Side-chain changes in a minibinder against a glutamine amidotransferase domain

The target was a glutamine amidotransferase domain-containing protein from Pseudomonadota: MPTLEAEISLARMALMIGKPVIGIGLGAQILAIAADGKSEARELTFELGHATRTSPDALNGYLPERYPNIVYMRDTPVPPAYARILAKDGAGRPALFQIGDNAFGFSGHPGFKLAMAEDLIMEFEETPADTGPTLQQLRSMKCEIEDALVPIMTGLVQLTGLMQAEQPD

The starting design was a 68-residue minibinder: QDFEDEDNSVLVFPDGFDKNGNEVVRILQLTFEGGEVRAIVLTDEPPSEAFLEFAKDLEDFLNKLAQN

This is the structural model for those sequences.
């Protein structure tokens, strides 16, 4: 279990008052815990794969049927049973989950970039095996990642209401 | 605090690691005002270059979406 008590408390408060939340990787673990789920320990992994949506109406129909799912983390989010699972990875694990109307957790980073991977590897003394071939594969996925990000973020913007200038009181 | 300033805002809890490889969550608040998205870093410590780049890239991306 992470020791990020302040962040979990903030996420829990946001859920209680209906403030929109997006959690990514470790942030998705925090969101899962805040929503009464948990985080499970695993080996540090750097996995390049894809997630498959569970329903055509996920993210107001904007979630691609299949999108790049790039995971670099030690623990994995376990959303609570009431959470809606919007996408699963190749092993059947939740890749994207939704809490209520406007909170979303991505176990993989939907906009993951090569520069982020290089920074993590250089700053993180313990590195996963096979980082060289993995970085080369990530370079080849750049356009696929960028293309999927447009519809994903479009759906998130609609569901969180970020760009609505006038909200009803 | 973000709750006091929160109309039309979204909290983002992105992934991150510090210089020692420890998992650290930096929090962003996304706001939309005057047709522009702003990404505001909510942390007491100086954010890393990687986190600032993520925040800037997200802000730029969302502003392109807002143009349509």
């Amino acid at each position: 279990m992470p020791t990020l008590e302040a962040e979990i408390s903030l996420a829990r408060m946001a859920l209680m008052i209906g403030k929109p939340v997006i959690g990514i990787g470790l942030g998705a673990q925090i969101l899962a815990i805040a929503a009464d789920g948990k985080s499970e320990a695993r080996e540090l992994t750097f996995e390049l794969g894809h997630a498959t949506r569970t329903s055509p109406d996920a993210l107001n129909g904007y979630l691609p049927e299949r999108y790049p799912n790039i995971v670099y983390m030690r623990d994995t989010p376990v959303p609570p049973a009431y959470a809606r699972i919007l996408a699963k990875d190749g092993a059947g694990r939740p890749a994207l989950f939704q809490i209520g109307d406007n909170a979303f957790g991505f176990s993989g980073h939907p906009g993951f970039k090569l520069a982020m991977a290089e920074d993590l590897i250089m700053e993180f003394e313990e590195t996963p095996a096979d980082t060289g071939p993995t970085l080369q594969q990530l370079r080849s996925m750049k356009c696929e990642i960028e293309d999927a990000l447009v519809p994903i973020m479009t759906g998130l913007v609609q569901l969180t209401g970020l760009m609505q200038a006038e909200q009803p009181d | 605090q973000d709750f006091e300033d929160e109309d039309n805002s979204v909290l983002v809890f992105p992934d991150g690691f510090d210089k020692n490889g420890n998992e650290v969550v930096r929090i962003l608040q996304l706001t939309f005002e005057g047709g522009e998205v702003r990404a505001i870093v909510l942390t007491d410590e100086p954010p890393s270059e990687a986190f600032l780049e993520f925040a800037k890239d997200l802000e730029d991306f969302l502003n392109k979406l807002a143009q349509n």

The site centered on the target's V21–I24 strand, which paired with the binder's first strand. Around it lay helices bearing target L10, M116 and M153, and a loop bearing L162 and M163. All structures and shifts in binding were computed, and none was confirmed by measurement. Each step altered the parent sequence, meaning the best design up to that point.

The first step combined E6M, L11E, L30A and F54I. Binder E6 had grazed target K19, L11 had rested on L10 and K19, L30 on L162, and F54 on H109. The variant was predicted to bind much more weakly, and the model could not place it reliably. Lost hydrophobic contact may have contributed, though no single change could be blamed.

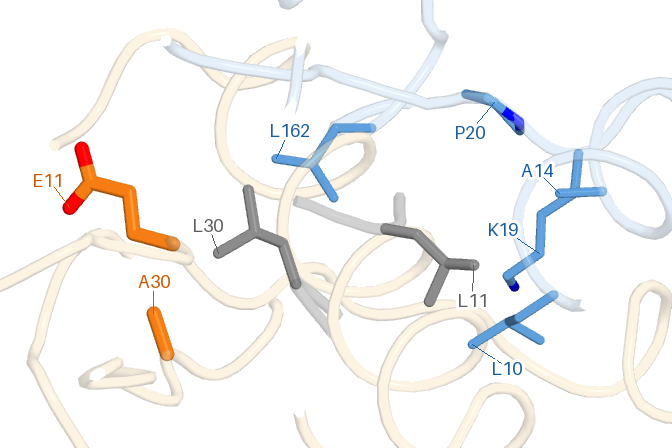
L11E and L30A, laid onto the parent's pose near target L10, K19 and L162, with old side chains gray, new ones orange and target residues blue. Only one of the repeated predictions is pictured each time, with dashes for its possible hydrogen bonds; the text counts only contacts that most of the models share.

Next came V12Q, at a strand position that only brushed target I22. The modelled interaction got far weaker, with no trustworthy pose. So slight a contact did not explain this; perhaps the longer, polar glutamine disturbed the pairing strand.

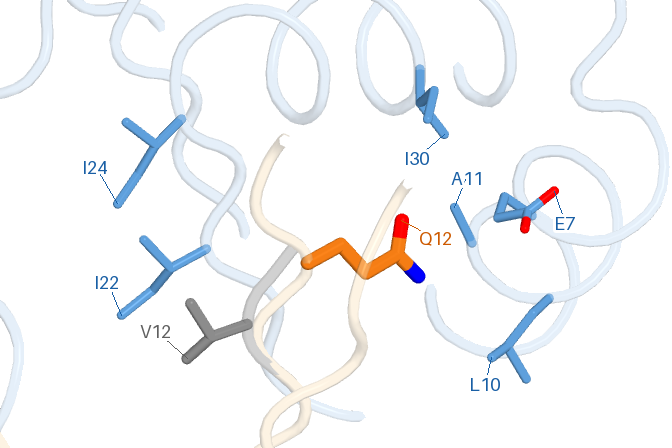
V12Q, laid onto the parent's pose near target I22 and I24.

Step three made L11R, L30E, F32R and L62M. Binder L11 had leaned on target L10 and K19, and the other three on L162, M163 or both. By the model, this design was much less likely to bind, and its placement was uncertain. Charges beside the greasy target loop were a possible cause.

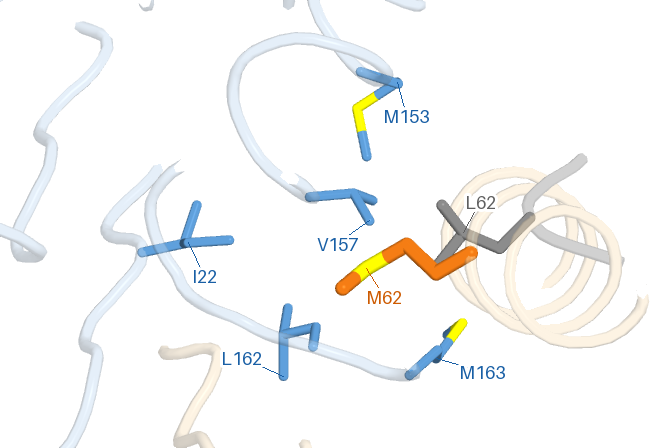
L62M near target M153, L162 and M163.

V10I added one carbon to a binder residue nestled against target P20, I22, T160 and L162. Predicted binding was reduced. Isoleucine lost L162, and binder F3 lost target L10, suggesting that the extra bulk shifted a close fit.

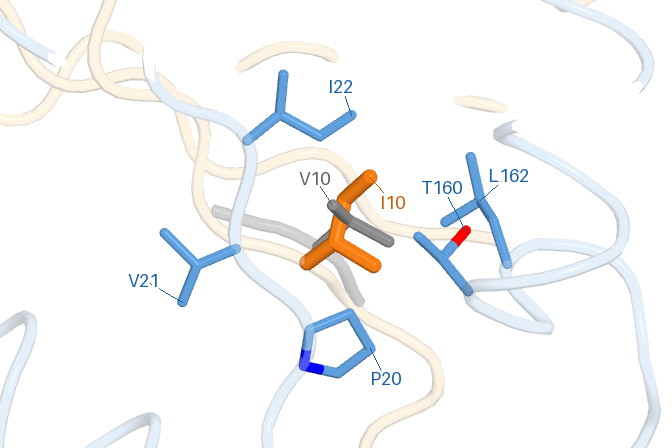
V10I among target P20, I22, T160 and L162.

Step five joined E6F, V10N, G21I and E23V. Besides V10's pocket, the old residues had met target L26 through E23 and, faintly, K19 through E6 and E123 and F124 through G21. The variant was predicted to bind far worse, with no dependable pose. Polar asparagine in that hydrophobic pocket was one suspect.

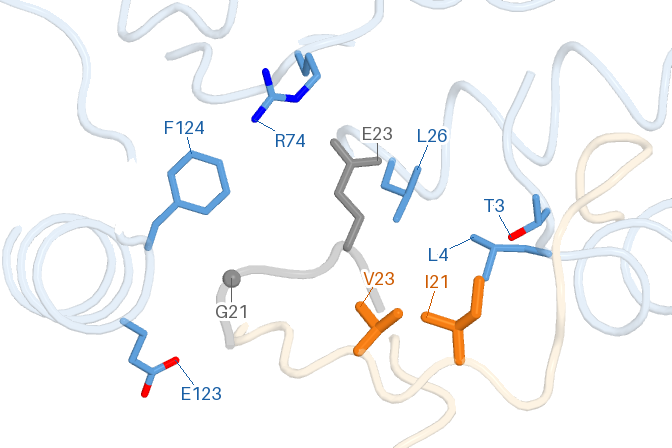
E23V and G21I, laid onto the parent's pose near target L26, E123 and F124.

D2G removed a binder side chain that had no lasting contact with the target. Predicted binding was essentially unchanged. Glycine made no steady contact either, and the parent sequence stayed.

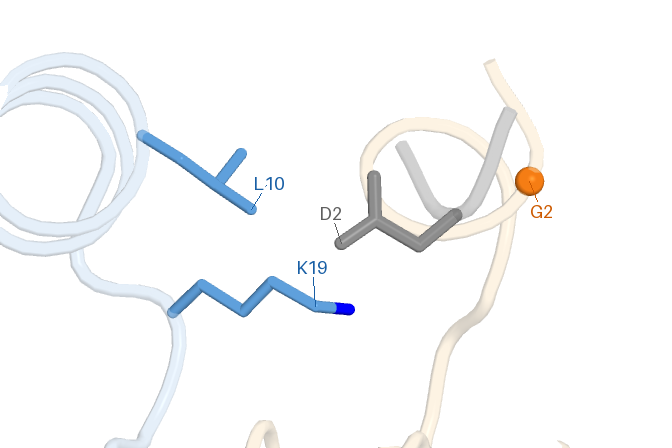
D2G, with target L10 and K19.

Step seven brought F3D, V10T, F13R and F32M. Binder F3 had covered target L10, M13 and K19, V10 had filled its pocket, F13 had sat among E7, L10, A11, V21, G27 and I30, and F32 had lain on L162 and M163. The modelled interaction got much weaker, and no convincing complex emerged. Trading aromatic rings for charges probably suited these largely nonpolar surfaces poorly.

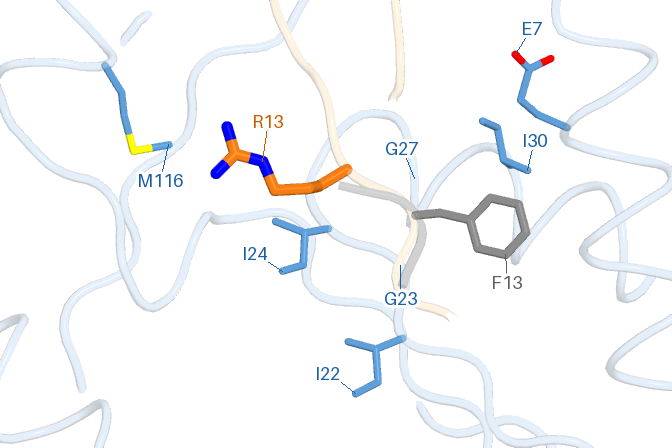
F13R near target E7, I22, G27 and I30.

F17L, K19E, E23S and L30P followed. Binder F17 had touched target L120 and F124, K19 had skimmed E123, E23 had met L26, and L30 had met L162. Predicted binding fell sharply, leaving the pose unresolved. Proline, which lacks a backbone amide hydrogen, may have disrupted the binder's second strand.

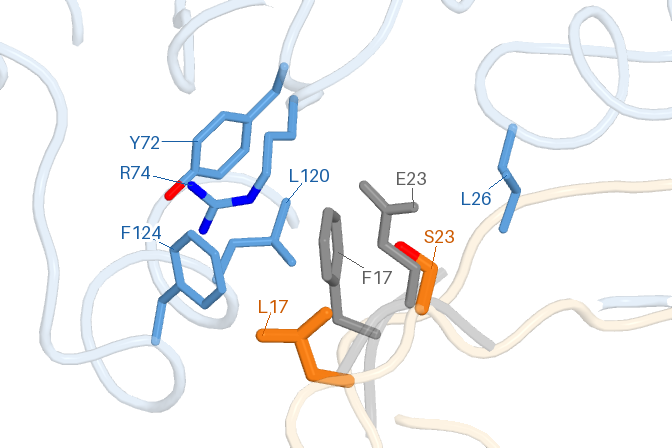
F17L and E23S near target L26, L120 and F124.

Step nine made P14A, F17I, R26K and F32D. Binder P14 had lightly touched target I24 and G27, R26 had no steady partner, F17 lay on L120 and F124, and F32 on L162 and M163. The design was predicted to bind about as well and was not kept. I17 met target E123 and F124, while D32 hydrogen-bonded to the M163 backbone, perhaps offsetting the lost ring.

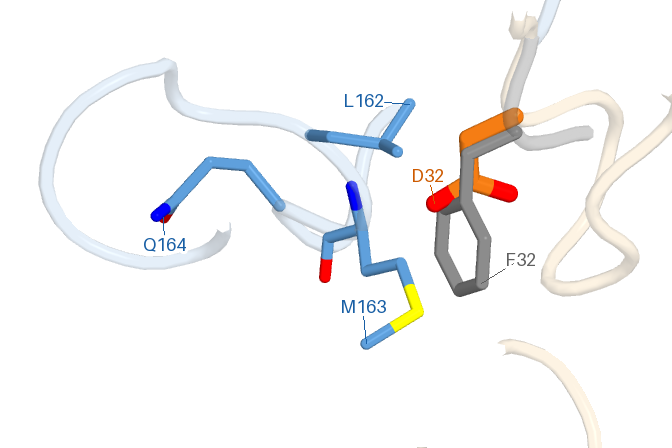
F32D beside target L162, M163 and Q164.

P14I then replaced the same proline, with its faint hold on target I24 and G27. This design was predicted to bind more tightly and became the parent sequence. Isoleucine settled against target I24 and K113, binder D15 gained a hydrogen bond to H109, and F51 reached M116, although D57 lost its salt bridge to K113. A branched, strand-favoring side chain likely filled space that proline and alanine had left open.

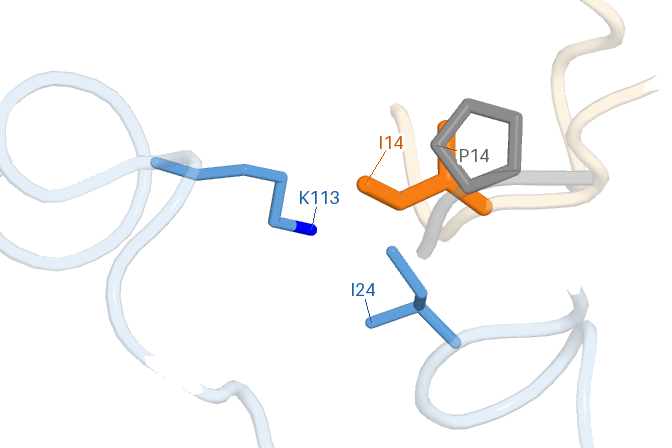
P14I beside target I24 and K113.

Step eleven combined F3W, S9V, V12L and F13K. Binder F3 had lain on target L10, M13 and I17, S9 had hydrogen-bonded to K19, V12 had grazed I22 and I24, and F13 had occupied the pocket by A11 and V21. Predicted binding was greatly reduced. K13 formed a salt bridge with target E7 but lost L10, V21 and G27, and V9 lost the hydrogen bond. The new charge pair apparently could not cover the losses.

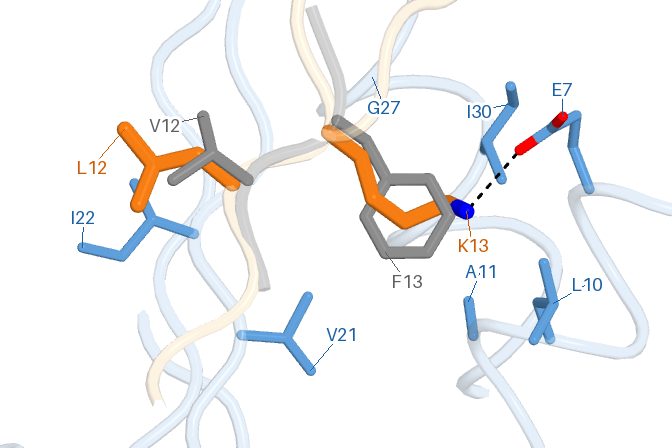
F13K and V12L near target E7, A11 and I22.

Q1L altered the binder's first residue, which had no steady partner. The modelled interaction stayed about level, so the change was dropped. Leucine did reach target E7 and L10, but contact at a probably mobile chain end may be worth little.

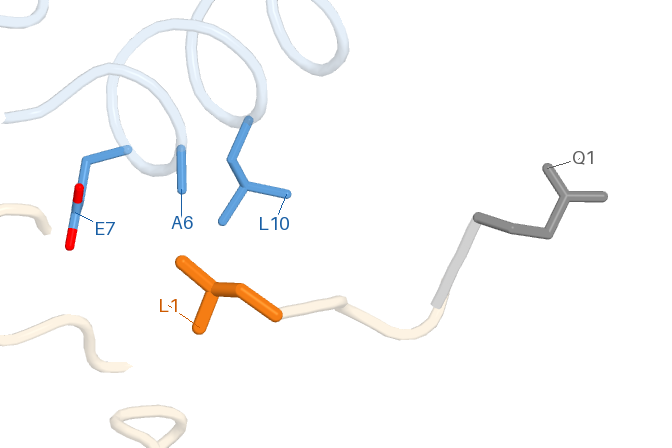
Q1L near target E7 and L10, with the old binder laid onto the new pose.

Step thirteen made F3L, V24T, F51K and F54A. Binder F3 had covered target L10, M13 and I17, V24 had brushed L26, F51 had touched M116, and F54 had spanned F112, K113 and M116. The variant was predicted to bind worse. L3 lost target M13, K51 held nothing steadily, and A54 scarcely reached K113. Removing the rings plausibly left hydrophobic surface uncovered.

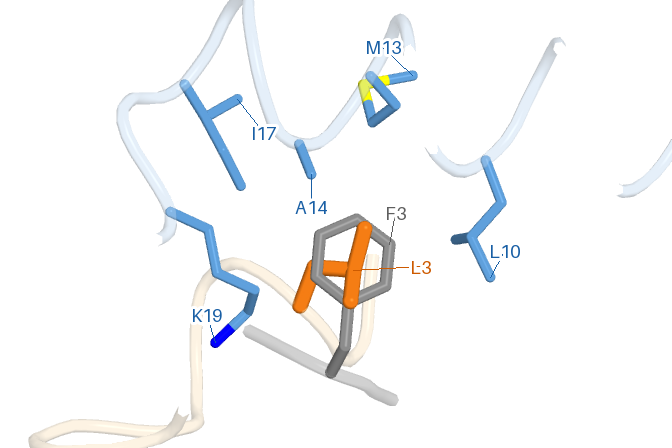
F3L near target L10, M13 and I17.

N8K, D15M, F17Y and E23G came next. Binder D15 had touched target L26 and hydrogen-bonded to H109, F17 had met Y72 and L120, and N8 and E23 had only skimmed the L162 loop and R74, respectively. This design was far less likely to bind, by the model. Y17 found the backbone of target R74, but M15 lost the H109 bond and binder F51 lost M116, either of which might have mattered.

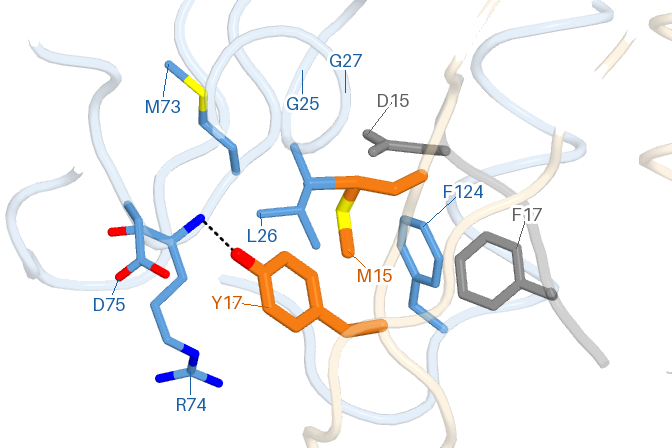
D15M and F17Y near target L26, R74 and F124.

Step fifteen tried L11N, G16A, F17D and Q29N. Binder L11 had leaned on target K19 and F17 on Y72 and L120, while G16 had grazed M116 and Q29 had grazed K19. Predicted binding held about steady, and the parent sequence remained. N11 kept the backbone hydrogen bonds to target P20 and I22, and D17 sat near the like-charged E123. Neither old side chain seemed essential.

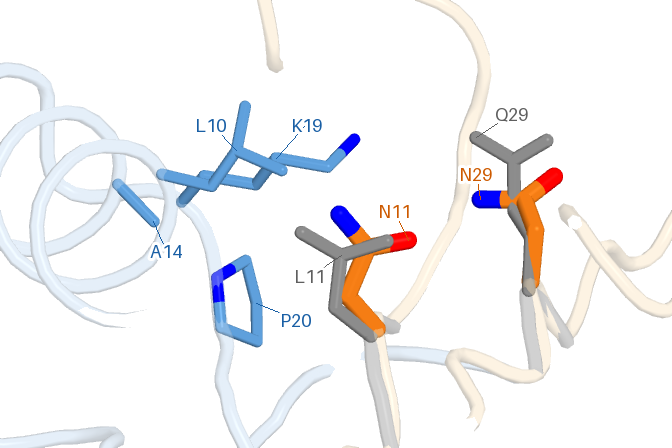
L11N and Q29N near target L10, K19 and P20.

F13L shrank the binder residue lodged among target E7, L10, A11, V21 and G27. The variant was predicted to bind about equally and was set aside. Leucine gave up those contacts but reached I30 and preserved the strand pairing, so a hydrophobic side chain seemed sufficient without a ring.

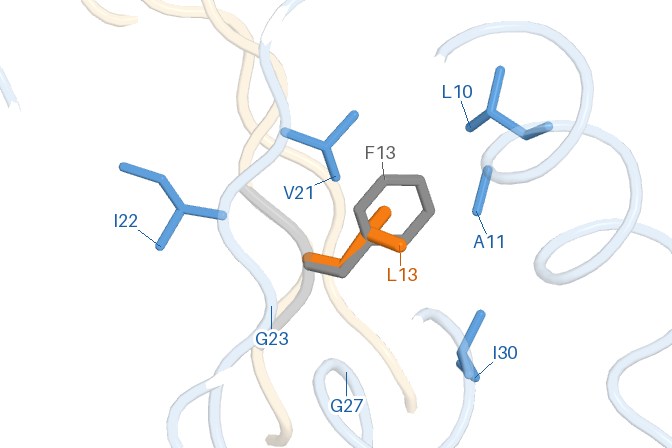
F13L among target A11, V21, G27 and I30.

F17L, now alone, replaced the ring against target Y72 and L120. Predicted binding hardly moved, and the change was not retained. Leucine merely brushed target E123, suggesting again that the ring contributed little.

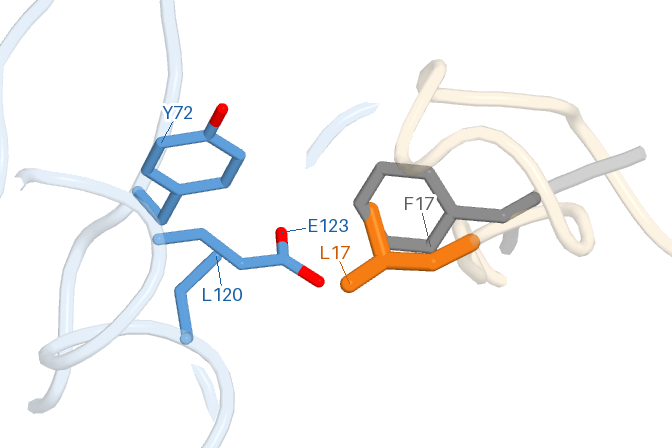
F17L near target Y72, L120 and E123.

Step eighteen made D2P, E4L, I27V and Q29L. Binder D2 had no steady partner, and the others had only grazed the target: E4 at I17, I27 at E7 and L10, and Q29 at K19. The modelled interaction got stronger, and this became the parent sequence. L4 lay across target L10, M13 and I17, while the other three made little or no contact. Covering that hydrophobic helix face was a plausible reason, though E4L was never tested alone.

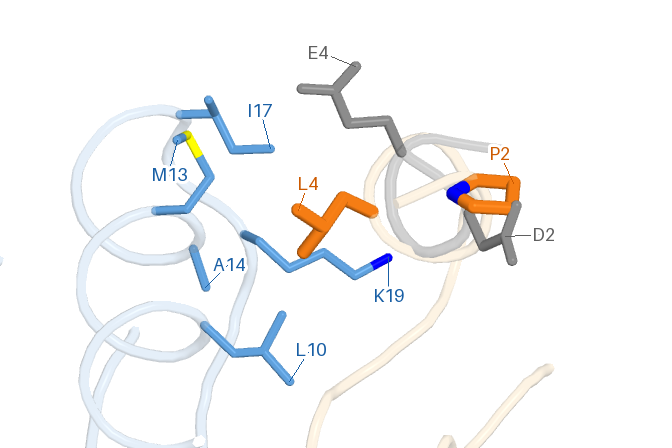
E4L and D2P near target L10, M13 and I17.

Step nineteen made D15E, V25S, L29Q and L58Q. Binder D15 had touched target G25, L26 and F124 and bonded to H109, V25 had met L4, E7, L26 and I30, L29 had brushed K19, and L58 had rested on M116. The design was predicted to bind much more weakly. E15 kept the H109 bond, while S25 and Q58 hydrogen-bonded to target E7 and the F112 backbone. Those polar bonds probably failed to repay the lost hydrophobic packing.

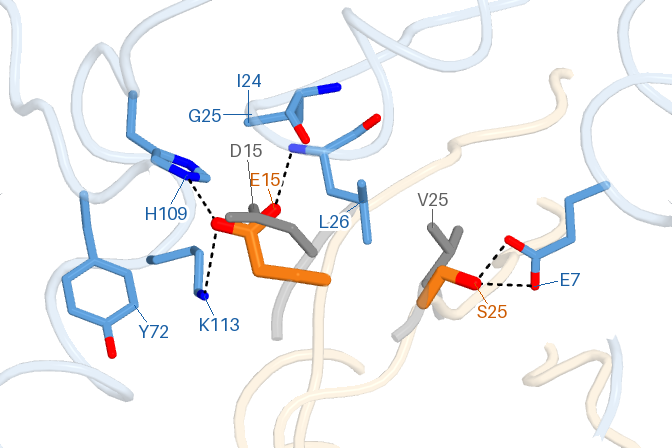
D15E and V25S near target E7, L26 and H109.

The best design carried D2P, E4L, P14I, I27V and Q29L, and was predicted to bind better than the start, with a confidently modelled interface: QPFLDEDNSVLVFIDGFDKNGNEVVRVLLLTFEGGEVRAIVLTDEPPSEAFLEFAKDLEDFLNKLAQN

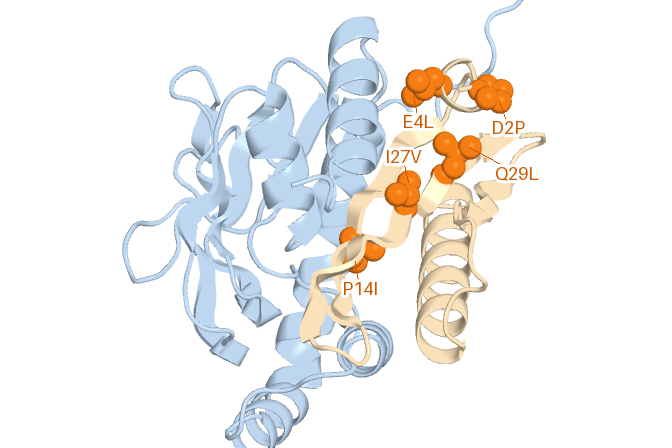
The final complex, with the target pale blue, the binder pale orange and side chains that differ from the start as orange spheres.

For this target, the predictions favored a binder strand paired through positions 11 and 13 with target P20, I22 and I24. Along it they favored valine at 10 and 12, phenylalanine or leucine at 13, and isoleucine at 14, while position 17 was permissive. Evidence from grouped changes also pointed to aspartate at binder position 15 beside target H109, and to hydrophobic residues at 3 and 4 against the L10 helix, at 25 against L26 and I30, at 30 against L162, and at 54 and 58 against M116. The predictions argued against extra bulk at binder position 10, glutamine at 12, and probably a positive charge at 13 or the exchange of buried hydrophobic contact for isolated polar bonds.